The nanobody in this study covers a largely helical, hydrophobic surface of the PhiRv1 phage protein from Mycobacteriaceae, with charged side chains along its edge. All structures and binding effects here are model predictions, and experiments might show something different.

Target sequence: MPVLSHEARHHRARVAALSRDRGSDDPELTQAQDDLRNAMLRERAKKIVDDWAPLTDQQRQDIAAILLTGSSRGSGDAA

Starting nanobody: DVQLVESGGGSVQAGGSLRLSCAASGRTDSIVLMAWFRQAPGKEREFVVAINVRSGLTSYADSVKGRFTISVDNAKDTVYLQMNSLKPEDTAVYYCAALTLDDETGDFKSYWGLGTQVTVSS

Each chain is numbered sequentially, without an antibody numbering scheme. At the start, the binder's framework and its CDR1 and CDR3 loops surround target Trp52. CDR2 lies against target Ile66, and binder Phe108 rests on target Leu41, Arg44, Ala45 and Ile48. This design is the current lead until a variant surpasses it.

## Variant 1: positions 55 and 99

The binder receives leucine in place of Ser55, which grazes target Ile66, and glutamate in place of Leu99, which packs on target Trp52. Its predicted affinity falls. No reliable pose emerges, but burying a charge beside tryptophan is a plausible cost. The starting design stays.

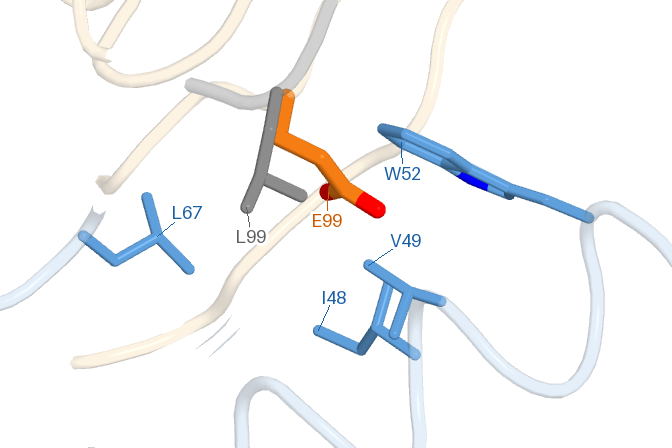
Glutamate in place of Leu99, laid onto the earlier pose near target Ile48, Trp52 and Leu67, with the old side chain gray, the new one orange and target residues blue. These views use one predicted model apiece and draw its polar contacts as dashes; a bond that most other predictions lack is treated as absent in the text.

## Variant 2: positions 103 and 106

Glutamate goes in place of Asp103, which has no steady contact, and leucine in place of Gly106, whose backbone hydrogen-bonds to target Arg44. The affinity prediction is an improvement, making this the current lead.

Glu103 forms a salt bridge and a backbone hydrogen bond with target Arg37. Leu106 keeps the Arg44 bond and packs on target Arg37, Met40 and Leu41. Binder Thr105 and Asp107 also engage Arg44, while Ala97 leaves target Trp52. Longer reach and added hydrophobic burial probably secure the loop, though their shares cannot be separated.

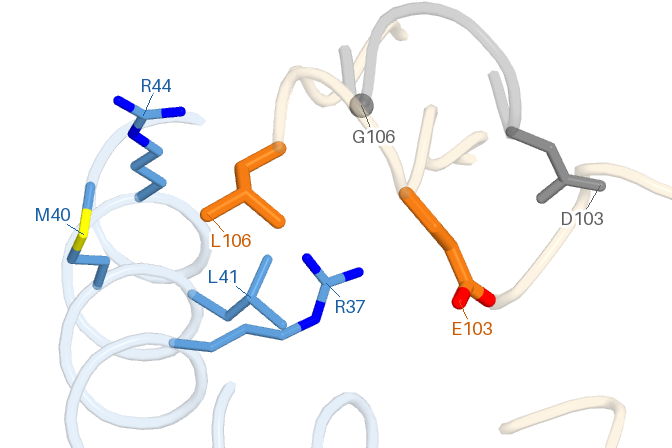
Leucine in place of Gly106 and glutamate in place of Asp103, with target Arg37, Met40, Leu41 and Arg44.

## Variant 3: positions 103 and 106

This variant has leucine in place of Glu103, the partner of target Arg37, and isoleucine in place of Leu106, which contacts target Arg37, Met40, Leu41 and Arg44. The modelled effect is a probable impairment, so neither is kept. Leu103 finds no steady partner, Ile106 touches only Leu41, and binder Thr105 loses its Arg44 bond. Removing the charge and reshaping the packing may both loosen the loop.

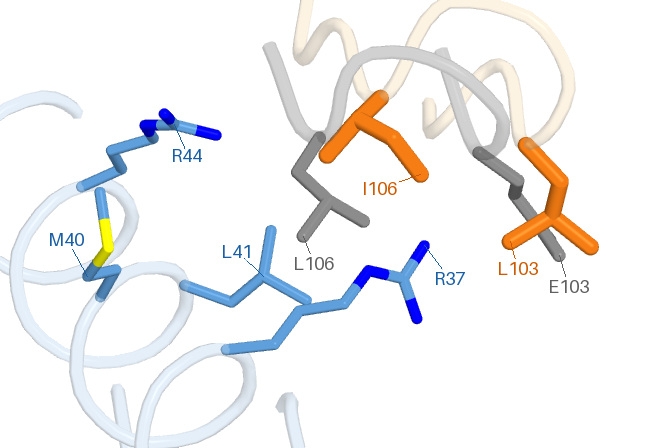
Isoleucine in place of Leu106 and leucine in place of Glu103, with target Arg37, Met40, Leu41 and Arg44.

## Variant 4: positions 52 and 106

Valine goes in place of binder Asn52, which hydrogen-bonds to the backbone of target Ile66, and proline in place of Leu106, beside target Met40 and Arg44. The binder is predicted to be inferior to the current lead and is set aside. Its pose is uncertain, but valine's side chain cannot hydrogen-bond, and proline restricts the loop and lacks a backbone NH.

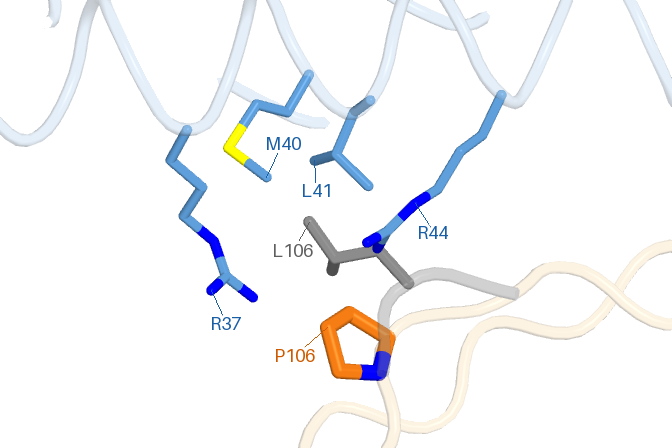
Proline in place of Leu106, with target Arg37, Met40, Leu41 and Arg44.

## Variant 5: positions 101 and 103

Tyrosine comes in place of Leu101, which packs on target Leu41, and arginine in place of Glu103, paired with target Arg37. Computed affinity seems lower, and the lead stands. Tyr101 still meets Leu41, but Arg103 has no steady contact, Thr105 loses its bond to target Arg44, and Leu106 leaves target Met40 and Leu41. Repulsion between the arginines may displace the loop.

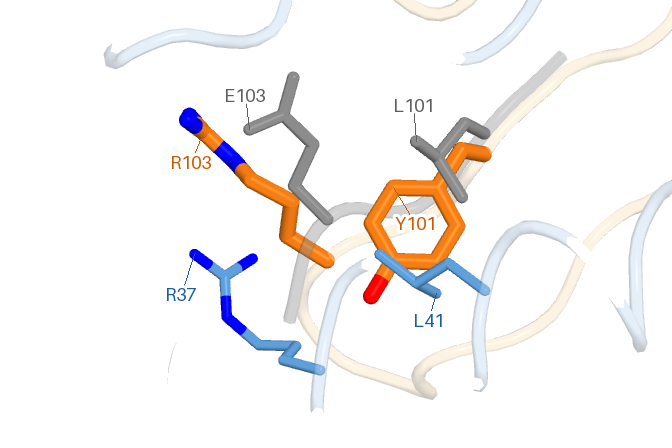
Tyrosine in place of Leu101 and arginine in place of Glu103, with target Arg37 and Leu41.

## Variant 6: positions 58 and 101

The binder takes phenylalanine in place of Thr58, which brushes target Ile66, and glutamine in place of Leu101, on target Leu41. Predicted affinity drops, and both are discarded. Phe58 only skims the target, Gln101 leaves Leu41, and binder Glu103 loses its salt bridge. This suggests that hydrophobic packing at 101 helps steady CDR3.

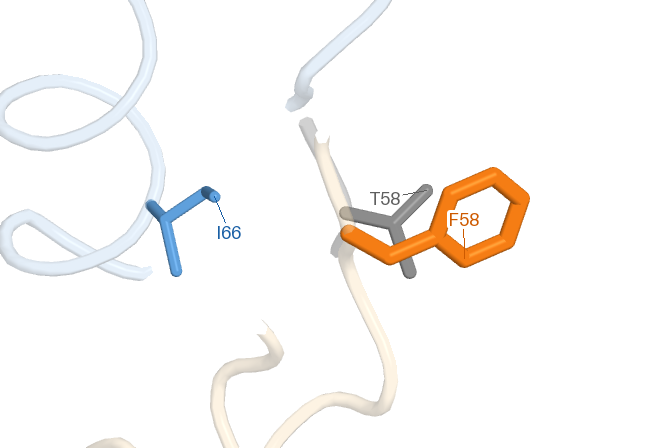
Phenylalanine in place of Thr58, with target Ile66.

## Variant 7: positions 56 and 57

Arginine stands in place of Gly56, which has no steady contact, and isoleucine in place of Leu57, which packs on target Ile66 and Thr69. Predicted affinity shows no real departure from the current lead, which is retained. Arg56 finds no partner, and Ile57 keeps Ile66 but loses Thr69, apparently at little cost.

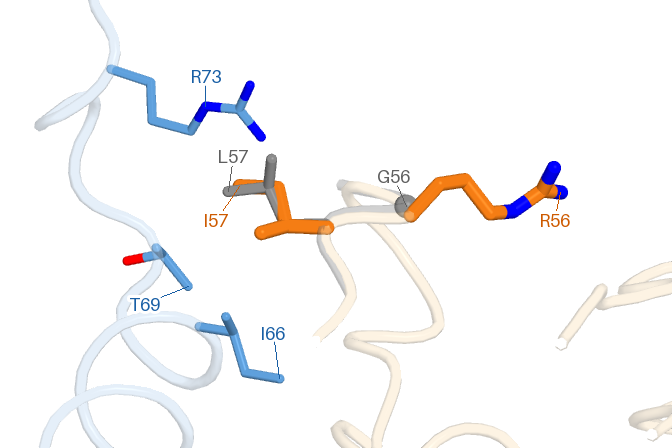
Isoleucine in place of Leu57 and arginine in place of Gly56, with target Ile66, Thr69 and Arg73.

## Variant 8: positions 55 and 101

Asparagine goes in place of binder Ser55, which lightly touches target Thr69, and serine in place of Leu101, on target Leu41. The prediction is a probable impairment, so the lead is unchanged. There is no dependable pose to inspect, though a small polar serine would cover Leu41 poorly.

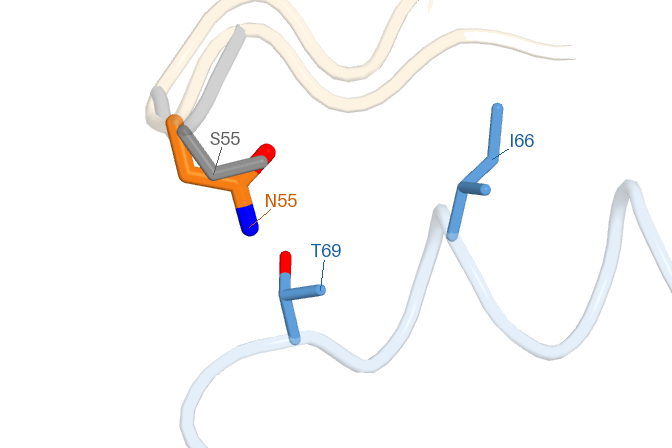
Asparagine in place of Ser55, laid onto the earlier pose, with target Ile66 and Thr69.

## Variant 9: positions 101 and 106

This variant carries tryptophan in place of Leu101 and valine in place of Leu106, two leucines that both pack on target Leu41. It is expected to bind less well than the current lead and is dropped. The complex cannot be placed with confidence. Tryptophan may be too bulky here, although the pairing leaves the cause open.

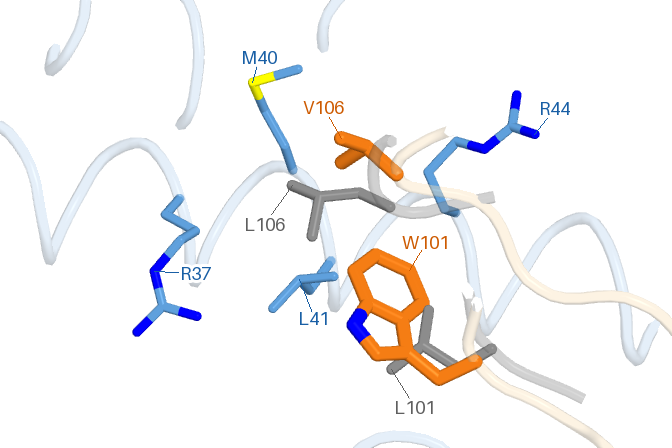
Valine in place of Leu106 and tryptophan in place of Leu101, with target Arg37, Met40, Leu41 and Arg44.

## Variant 10: positions 99 and 106

Tryptophan goes in place of Leu99, now packed on target Ile48, Trp52 and Leu67, and aspartate in place of Leu106, which covers target Met40 and Leu41. Modelled affinity appears far lower, and neither is kept. No trustworthy pose results. The large ring could crowd the site around Trp52, while aspartate would put a charge against nonpolar side chains.

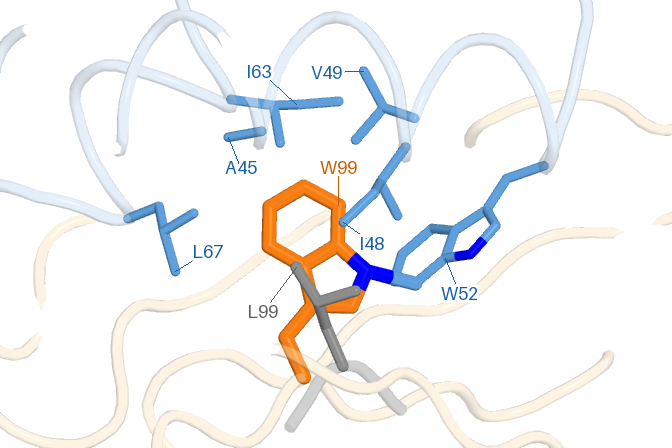
Tryptophan in place of Leu99, with target Ile48, Trp52, Ile63 and Leu67.

## Variant 11: positions 53 and 99

The binder gets threonine in place of Val53, which has no steady contact, and isoleucine in place of Leu99, on target Ile48, Trp52 and Leu67. Predicted affinity rises greatly, and this becomes the current lead.

Thr53 makes no steady contact either, and Ile99 keeps Trp52 and Leu67. Binder Ala35 now packs on target Trp52, binder Phe37 reaches target Leu55, and binder Asn52 bonds to the backbone of target Thr69, while Ser110 loses its bond to Trp52. Isoleucine's shape may let the surfaces settle together, but an indirect effect of Thr53 cannot be excluded.

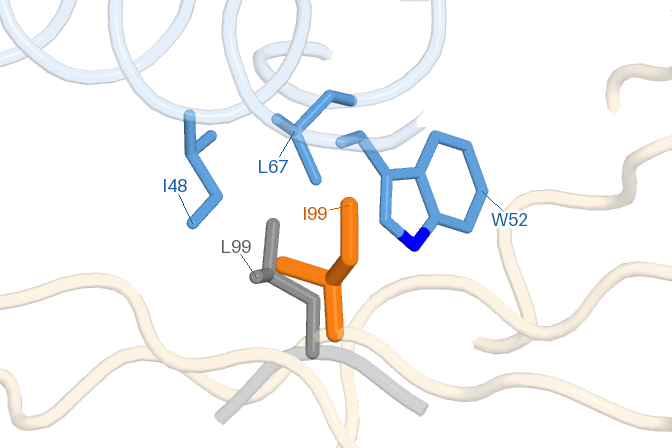
Isoleucine in place of Leu99, with target Ile48, Trp52 and Leu67.

## Variant 12: positions 29 and 57

Serine comes in place of Asp29, which has no steady contact, and isoleucine in place of Leu57, on target Ile66 and Thr69. Computed affinity stays level with the current lead, which remains. Ser29 finds no partner and Ile57 keeps both contacts, again suggesting that either isomer suits this position.

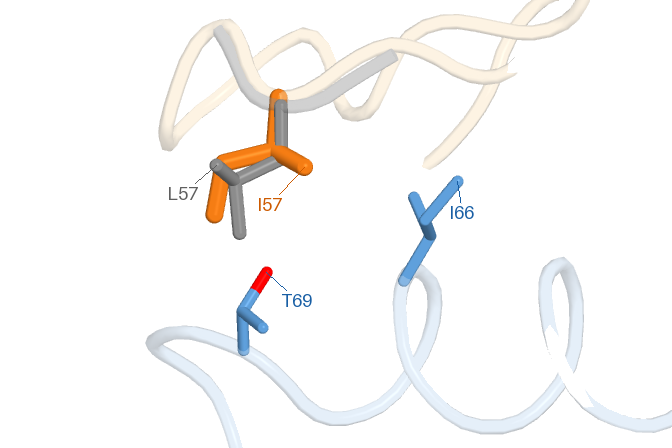
Isoleucine in place of Leu57, with target Ile66 and Thr69.

## Variant 13: positions 35 and 99

Lysine goes in place of Ala35 and glycine in place of Ile99. Both original residues pack on target Trp52, and Ile99 also meets target Leu67. A severe impairment is predicted, and the variant is discarded. Its pose is unresolved, but lysine would probably force a long, charged chain against Trp52 while glycine leaves a cavity.

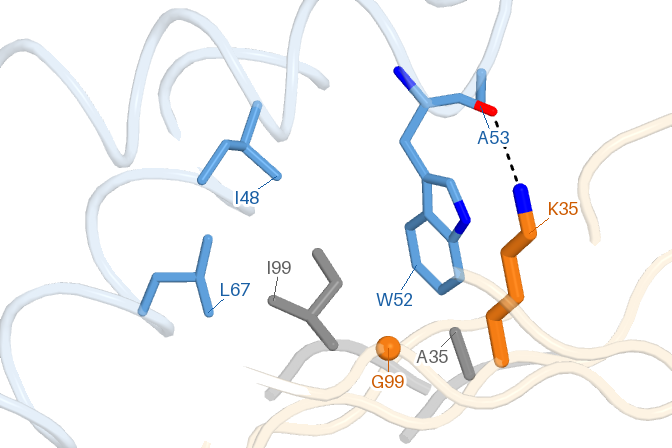
Glycine in place of Ile99 and lysine in place of Ala35, with target Ile48, Trp52, Ala53 and Leu67.

## Variant 14: positions 52 and 106

Lysine stands in place of binder Asn52, bonded to the backbone of target Ile66 and Thr69, and valine in place of Leu106, which contacts target Arg37, Met40, Leu41 and Arg44. The binder is predicted to be on par with the current lead and does not replace it.

Lys52 keeps both bonds and adds others to target Leu67 and Ser71, though binder Val32 and Phe108 leave Leu67. Val106 preserves leucine's contacts. Valine thus seems tolerable, which points toward Trp101 as the difficulty in variant 9, although the backgrounds differ.

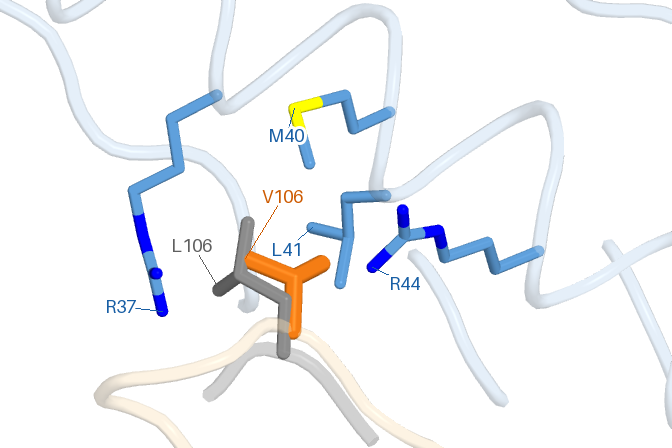
Valine in place of Leu106, with target Arg37, Met40, Leu41 and Arg44.

## Variant 15: positions 52 and 110

Tyrosine goes in place of binder Asn52, bonded to target Ile66 and Thr69, and leucine in place of Ser110, which grazes target Ile48 and Trp52. Modelled affinity looks lower, so the lead holds. Tyr52 packs on Ile66 and trades the two backbone bonds for one to target Gly70. Leu110 packs on Trp52, but binder Val32 and Trp112 lose contacts with target Leu67 and Ala53, respectively. The added bulk may disturb the surrounding fit.

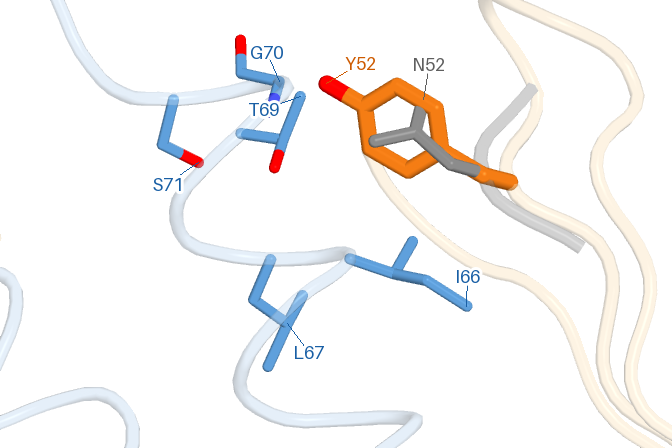
Tyrosine in place of Asn52, with target Ile66, Leu67, Thr69, Gly70 and Ser71.

## Variant 16: positions 35 and 99

The binder takes glycine in place of Ala35, on target Trp52, and valine in place of Ile99, on target Trp52 and Leu67. Predicted affinity falls, and neither is kept. Gly35 scarcely reaches Trp52, while Val99 keeps both contacts and adds target Ile48. Binder Arg45 and Ser110 gain hydrogen bonds, but Phe37 and Trp112 leave target Ala53. Two smaller residues probably fill the space around Trp52 less snugly.

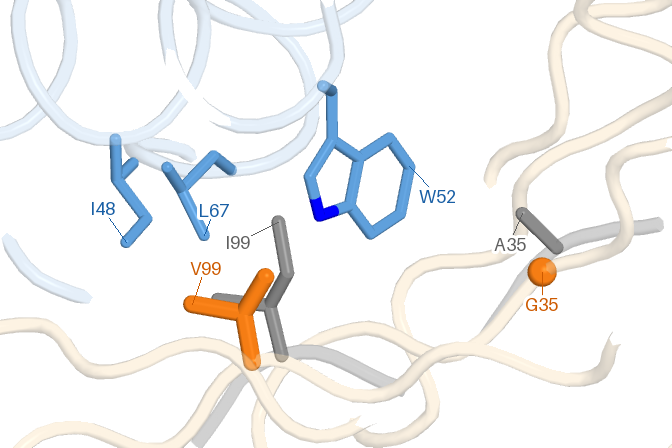
Valine in place of Ile99 and glycine in place of Ala35, with target Ile48, Trp52 and Leu67.

## The resulting design

The best design is variant 11, carrying Thr53, Ile99, Glu103 and Leu106. It is predicted to bind far better than the starting nanobody, with moderate confidence in the modelled interface.

Final nanobody: DVQLVESGGGSVQAGGSLRLSCAASGRTDSIVLMAWFRQAPGKEREFVVAINTRSGLTSYADSVKGRFTISVDNAKDTVYLQMNSLKPEDTAVYYCAAITLDEETLDFKSYWGLGTQVTVSS

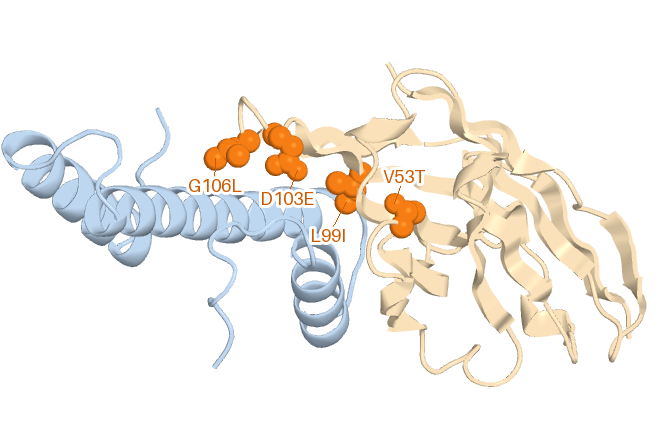
The whole final complex, with the target pale blue, the binder pale orange and the side chains that differ from the start as orange spheres.

## What this target wants

The predictions favor a close hydrophobic fit around target Trp52 and Leu67. Binder Leu33, Phe37 and Trp112 contribute, with a small alanine at 35 and a medium aliphatic residue at 99, preferably isoleucine as paired here with Thr53. Binder Phe47 and Phe108 extend this packing on either side.

Along the target helix from Arg37 to Arg44, they favor leucine at binder position 101, leucine or possibly valine at 106, and acidic partners for the arginines, Glu103 and Asp107. Near target Ile66 and Thr69, binder position 52 suits a donor to the target backbone, asparagine or perhaps lysine, and 57 accepts leucine or isoleucine.

Because the substitutions come in pairs, the cautions are inferences. The predictions argue against charge or glycine at binder positions 35 and 99, tryptophan at 99, polar or aromatic residues at 101, loss of the acid at 103, proline or aspartate at 106, and valine or tyrosine at 52.